Engineer: How does a small protein grip a surface where exposed aromatic rings sit among arginines, serines and a glutamate? It has to cover the rings without leaving their polar neighbours short of partners. That is the problem at this site on a LysR family transcriptional regulator from Pseudomonadota.

The target sequence is: MENDPRLSLRLHFDSLTFGRGKADLLQAIAEEGSISAAGRRLGMSYRRAWALVEEMNRHFRAPLVESARGGAGGGGAGLTDLGRAVLGEYRALESLVRGAPQLAALRDMLARK

The starting 70-residue minibinder is: EYEYDEEDEEFNKAIEKLIKKGEKEKLFKFVDKELKKLFKELGVKDEKVFKAYLKDMEDVAEKEMKEVNQ

Predicted structure:
Amino acid sequence: MENDPRLSLRLHFDSLTFGRGKADLLQAIAEEGSISAAGRRLGMSYRRAWALVEEMNRHFRAPLVESARGGAGGGGAGLTDLGRAVLGEYRALESLVRGAPQLAALRDMLARK
Amino acid sequence: EYEYDEEDEEFNKAIEKLIKKGEKEKLFKFVDKELKKLFKELGVKDEKVFKAYLKDMEDVAEKEMKEVNQ
């Protein structure tokens, strides 16, 4: 588990790049229940977190992030069903790469020490 | 890795300064102004989304102010 290489998987679709940063933001939103708190956890400004959410919500067939419906005060946010699916598929792609025998072979070809 | 942005860093510094000083009203006015700029830039006109984002930020910032000033 320790010693997995740092993986930077970026997917370039026509009008959208989706990589680790956006996936991390989706995951943090799901865990924090808040776009602003997720941004704070990731060291991202509120403005940047909002902009990334709006970008994703525009470029997928449905929004990935929705504001909390209820709650006193009306704050908070979470993932939609599509948002959870997008995050899940991206993490599954990362897992496929991490499990590939080619990765172990590359590690074996590194210089000793 | 997240994209580097100097405006982003200045935004974060301004927010943290206002939180440390407990300047709640100034903080909320600053974020309101910045969110209006962003929505204008992106062409987003949904008032309910605007208010929801603003409330989300206000709740998080208020919680942080209480933690810093305890």

Analyst: Every structure and binding effect here is a computer prediction, not a measurement. The binder's helix 1 lies against target S45, Y46 and R47, helix 2 covers target W50, and helix 3 reaches target S34 to R40 as well as E54. Each step mutates the template, meaning the best binder design so far.

Engineer: What do D8→G, F11→V and E41→W do together?

Analyst: They give a poorer predicted binder. G8 loses the hydrogen bond to target S45, V11 falls short of the target S45 to R47 stretch that F11 covers, and W41 gives up a salt bridge to target R47. Their separate effects are unresolved, and the starting design remains the template.

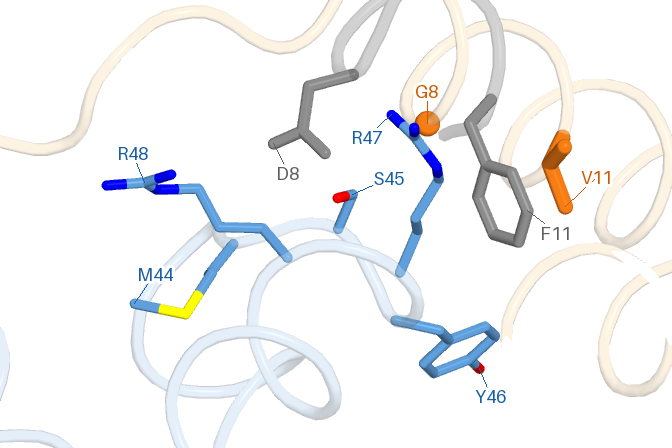
D8→G and F11→V, with old side chains in gray and new in orange, beside target S45, Y46 and R47 in blue. These views use one predicted model apiece and draw its polar contacts as dashes; some don't hold up in repeat predictions, and the text doesn't count them.

Engineer: And D56→Y alone?

Analyst: It is predicted to destabilize the complex severely. Binder D56 hydrogen bonds to target S34 and S36 and to the backbone of I35 and S36. With tyrosine, the binder cannot be placed reliably. A compact carboxylate suits the exposed backbone NH groups at the start of a helix, and a bulky ring probably cannot substitute.

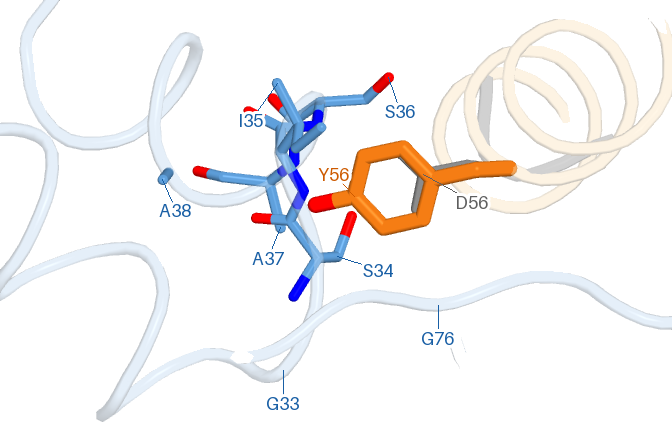
D56→Y laid onto the earlier design's pose, near target S34, I35 and S36.

Engineer: What about D8→N, Y53→D and E64→M?

Analyst: That is a far poorer predicted binder, with no trustworthy bound arrangement. In the template, Y53 rests against target I35 and W50 and hydrogen bonds to target E54, while D8 and E64 engage target S45 and R40. An aspartate near E54 may be repelled, but this step does not isolate it.

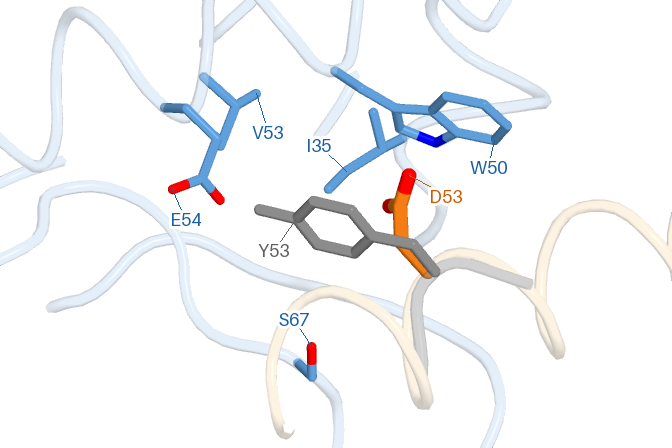
Y53→D laid onto the earlier design's pose, near target I35, W50 and E54.

Engineer: How does Y53→E fare by itself?

Analyst: It is predicted to destabilize the complex greatly, and the binder's placement is again uncertain. Glutamate likely sacrifices the ring's cover of target I35 and W50 while setting a negative charge against target E54.

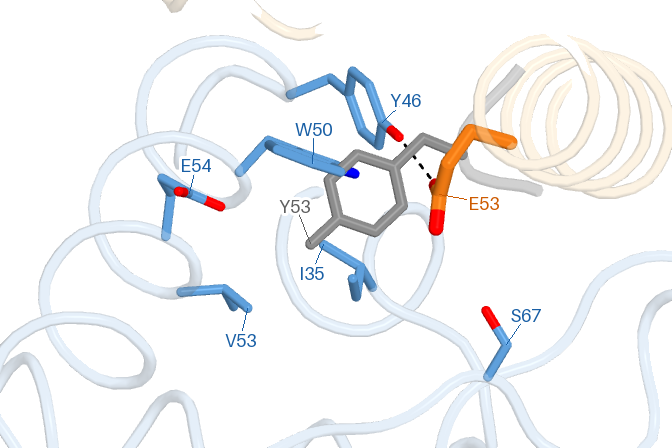
Y53→E with target I35, W50 and E54.

Engineer: What happens with A52→R?

Analyst: The result is a poorer predicted binder. Arginine makes fuller contact with target S67, which alanine only grazes, and binder E34 gains a salt bridge to target R47. However, binder F11, V31 and L38 lose contact with target R47, W50 and A51 respectively, so the gain at the edge may disturb the centre.

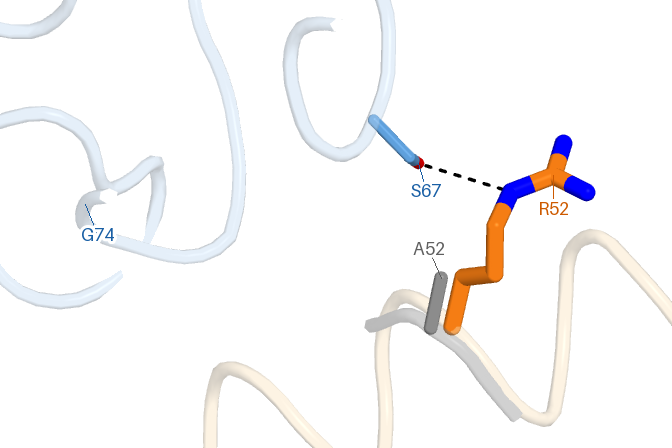
A52→R with target S67 and G74.

Engineer: Suppose Y4→W, Y53→R and V60→H come together.

Analyst: They make a better predicted binder, which becomes the template. W4 reaches target M44, where tyrosine has no lasting contact. R53 leaves target W50 but keeps I35, and turns the hydrogen bond with E54 into a salt bridge. H60 keeps valine's contacts with target S36 and A37 and adds a hydrogen bond to Y46. Binder E64 loses its salt bridge to target R40. Charge pairing at position 53 fits the acids' poor showing there, though no single mutation can take the credit.

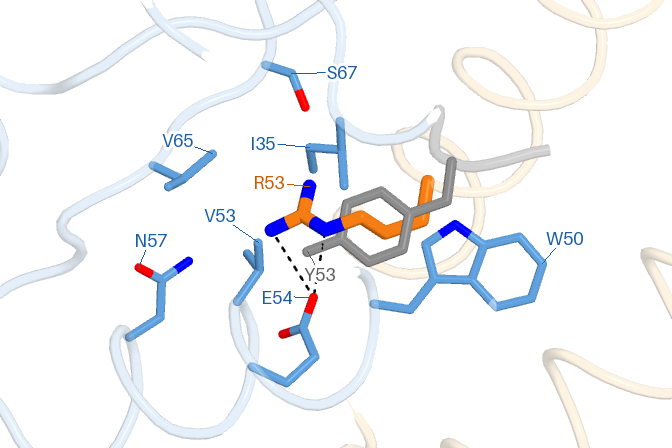
Y53→R with target I35, W50 and E54.

Engineer: On that template, what does L38→W do?

Analyst: It is predicted to destabilize the complex sharply. Binder L38 lies against target W50, and with tryptophan no dependable binding geometry emerges. The larger ring may crowd this patch.

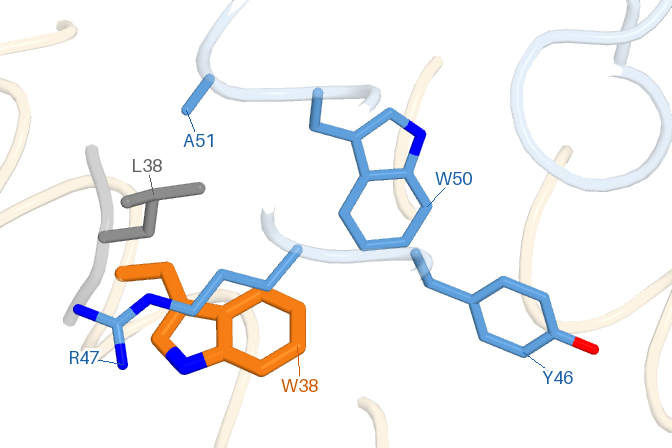
L38→W with target R47, W50 and A51.

Engineer: And D8→N, F11→Q and L38→A?

Analyst: This variant is a poorer predicted binder. N8 adds hydrogen bonds to target G43 and S45, and Q11 to the backbone of target Y46 and R47. But positions 11 and 38 both stop covering target W50, and binder N12 loses its bond to the target Y46 backbone. The new polar contacts apparently do not repay those losses.

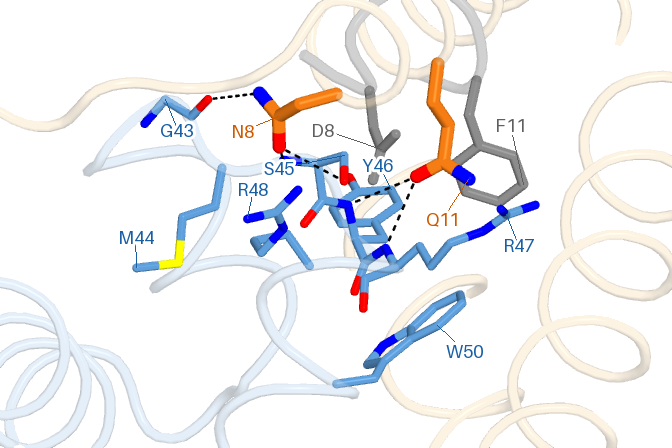
D8→N and F11→Q with target G43 through R48 and W50.

Engineer: What about the charge reversal E64→R?

Analyst: It is predicted to stabilize the complex and joins the template. E64 has no lasting target contact at this stage, whereas R64 lies along target R40, and binder E16 gains a hydrogen bond to target Y46. Like charges close together are usually costly, but arginines can stack, and the added contacts may outweigh the repulsion.

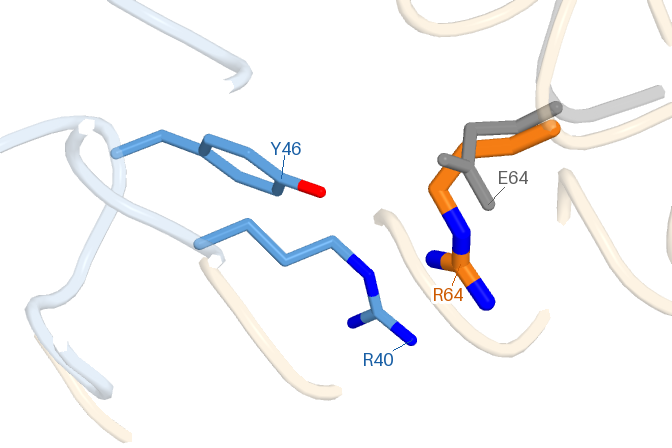
E64→R with target R40 and Y46.

Engineer: How do L35→S, V44→I and A61→L fare?

Analyst: They yield a much poorer predicted binder. S35 still meets target W50 and hydrogen bonds to target Y46, but offers less nonpolar surface than leucine. I44 keeps valine's contact with target E54, and position 61 stays off the interface. Binder N12 and I15 lose interactions with target Y46. Thinner cover of the aromatic rings is one possible cause.

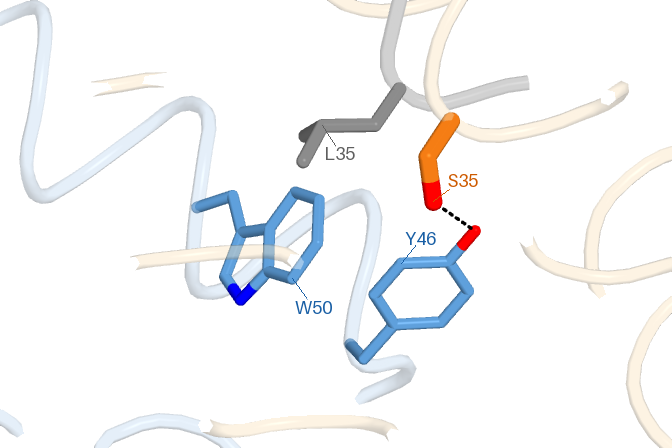
L35→S with target Y46 and W50.

Engineer: What does N12→T change?

Analyst: It is predicted to destabilize the complex. Asparagine sits against target S45 and hydrogen bonds to the Y46 backbone, while threonine only brushes them. Its shorter, branched side chain probably lacks the reach.

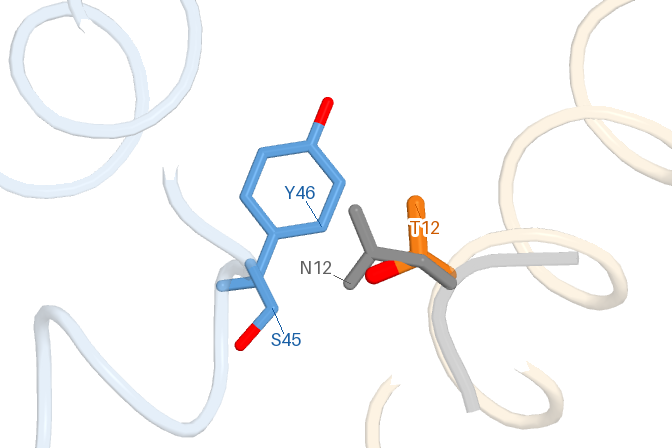
N12→T with target S45 and Y46.

Engineer: And N12→Q with L35→S and L38→W?

Analyst: That combination is a far poorer predicted binder. Q12 preserves the bond to the target Y46 backbone, and W38 keeps contact with target R47 and W50, but S35 scarcely reaches W50. Replacing the leucines is the likelier cause, since L38→W is also damaging alone.

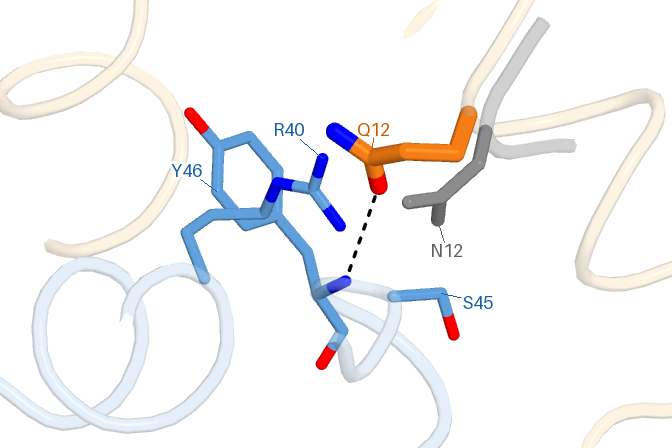
N12→Q with target R40, S45 and Y46.

Engineer: What comes of F39→Y?

Analyst: Predicted binding is essentially unchanged, so the template keeps F39. Tyrosine retains the contact with target E54, adds a hydrogen bond to it and reaches target W50, but binder V31 loses W50. These changes may cancel.

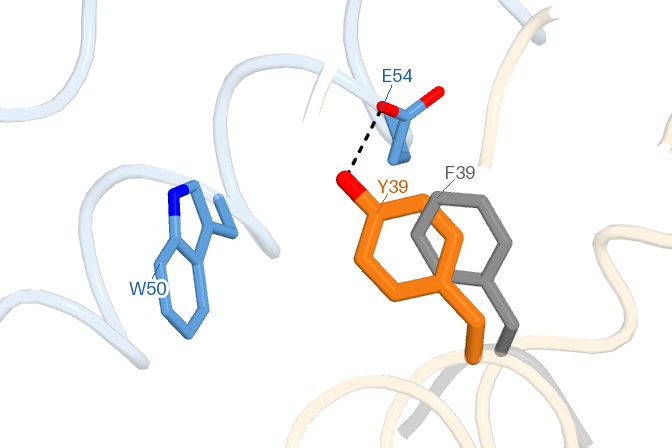
F39→Y with target W50 and E54.

Engineer: How about D8→W?

Analyst: It makes a poorer predicted binder. In this template, D8 touches target S45 and forms a salt bridge with target R47. Tryptophan touches both but cannot pair with the charge, which seems to matter more here than added surface.

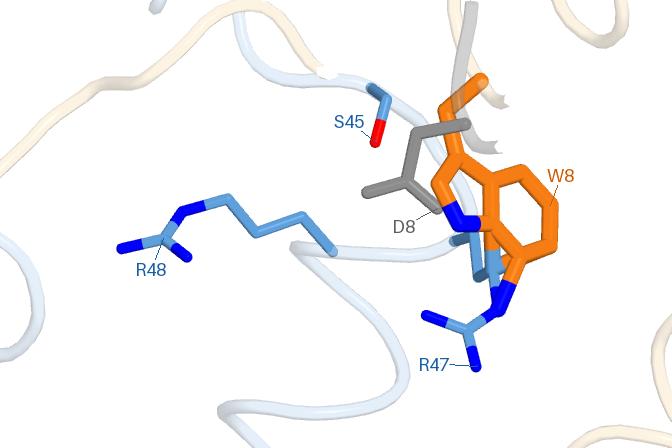
D8→W with target S45, R47 and R48.

Engineer: What do F28→L, V44→I and M57→L do?

Analyst: Together they are predicted to destabilize the complex strongly. Position 28 has no lasting target contact either way, I44 still meets target E54, and L57 meets target Y46 and W50 as methionine does. Binder L42 loses target A51, but the contacts hardly explain so large an effect.

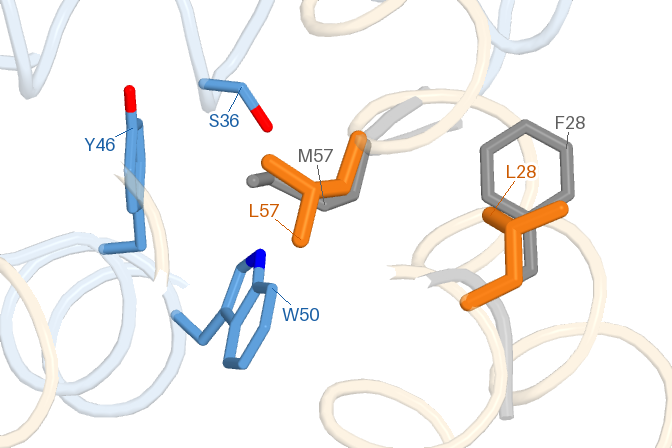
M57→L and F28→L with target S36, Y46 and W50.

Engineer: And E1→S, V44→T and D56→E?

Analyst: The design is a much poorer predicted binder. S1 loses a salt bridge to target R10, and T44 only skims target E54, which valine rests against. E56 keeps aspartate's hydrogen bonds to target S34 through S36 and also reaches G76. Its extra length might strain that fit, but the other mutations could be responsible.

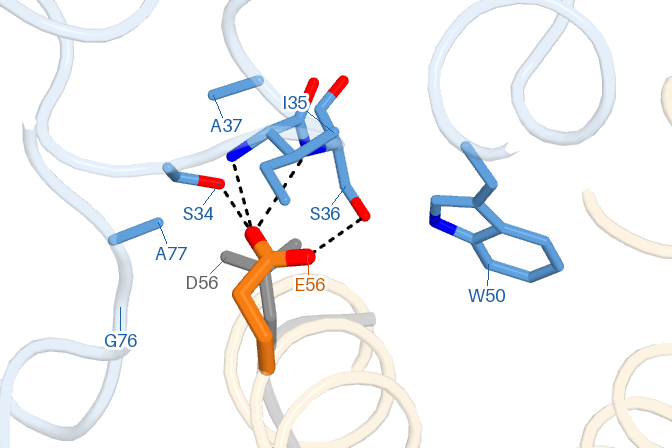
D56→E with target S34, I35, S36 and G76.

Engineer: What about E1→K, D8→N and D56→W?

Analyst: They are predicted to destabilize the complex severely, leaving no reliable bound structure. They remove the acids that pair with target R10 and R47, and put a large ring where D56 bonds to target S34 through S36. That echoes D56→Y, although the effects cannot be separated here.

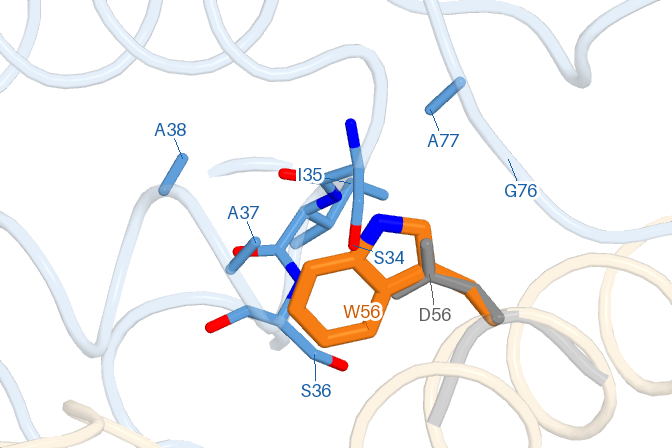
D56→W laid onto the earlier design's pose, near target S34, I35 and S36.

Engineer: What does F11→V do alone?

Analyst: It gives a better predicted binder and is carried into the template. F11 touches target Y46, R47 and W50, whereas valine makes no lasting contact. Binder R64 gains a hydrogen bond to target Y46, and binder D8 loses target S45. The contacts do not clearly explain the gain, though less bulk may let the helices settle. The earlier loss involving F11→V may reflect its companion mutations or the different template.

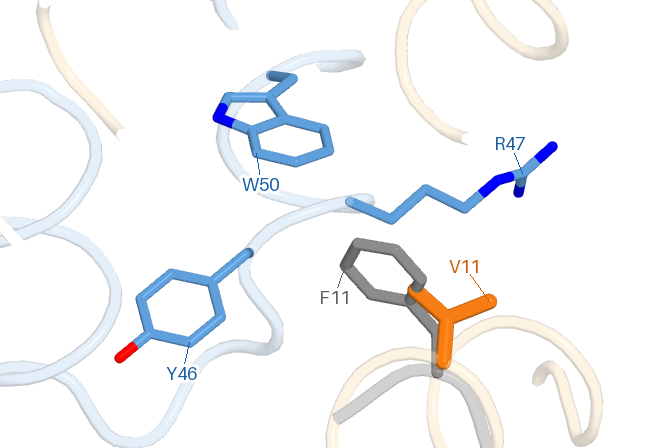
F11→V with target Y46, R47 and W50.

Engineer: And M57→L alone?

Analyst: It is a far poorer predicted binder. Leucine still contacts target Y46 and W50, and binder E16 gains a salt bridge to target R40, but binder V31 loses W50 and R64 loses its bond to Y46. Flexible, unbranched methionine probably fits against these rings in a way leucine cannot.

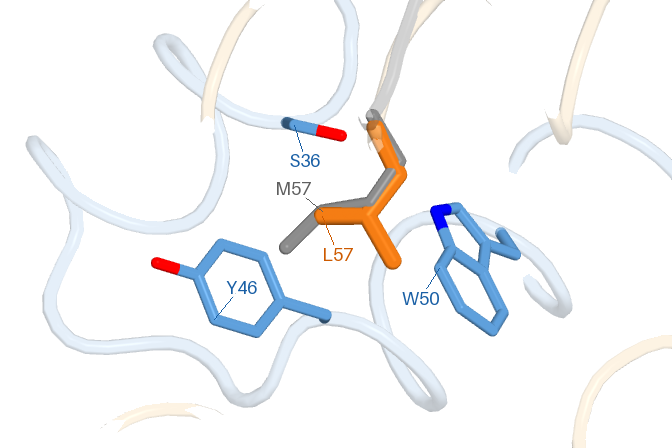
M57→L with target S36, Y46 and W50.

Engineer: Which design is best overall?

Analyst: The template carrying Y4→W, F11→V, Y53→R, V60→H and E64→R. It is a far better predicted binder than the start, with a confidently modelled interface.

Its sequence is: EYEWDEEDEEVNKAIEKLIKKGEKEKLFKFVDKELKKLFKELGVKDEKVFKARLKDMEDHAEKRMKEVNQ

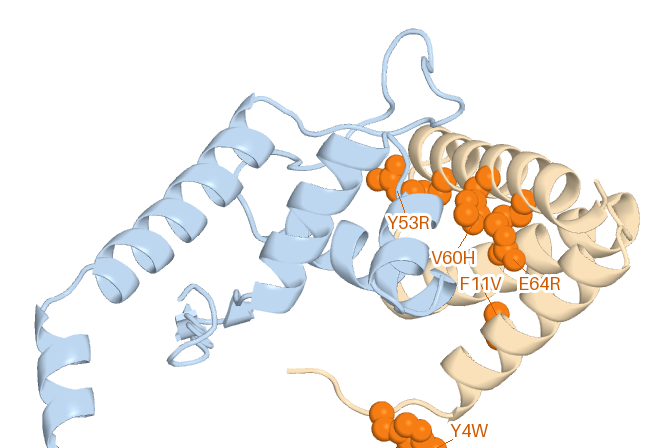
The whole final complex, with the target in pale blue, the binder in pale orange and side chains that differ from the start as orange spheres.

Engineer: So what does this target want from a binder?

Analyst: The predictions favor closely fitted nonpolar cover of target Y46 and W50, supplied by binder I15, V31, L35, L38 and M57. Around it they favor polar side chains of suitable reach and charge: aspartate at 56 for target S34 to S36, asparagine at 12 for the target Y46 backbone, and an acid at 8 for target R47. Arginine at 53 for target E54 and histidine at 60 for target Y46 also fit, though their evidence comes from a combined step. Arginine at 64 and the smaller valine at 11 each help in the template where they appear alone.

The predictions disfavor an acid at binder position 53, large rings at 8, 38 or 56, threonine at 12, arginine at 52 and leucine at 57. Serine at 35 is suspect too, but appears only in combinations. Extra contacts do little for predicted binding when they come at the expense of the fit around the target's aromatic rings.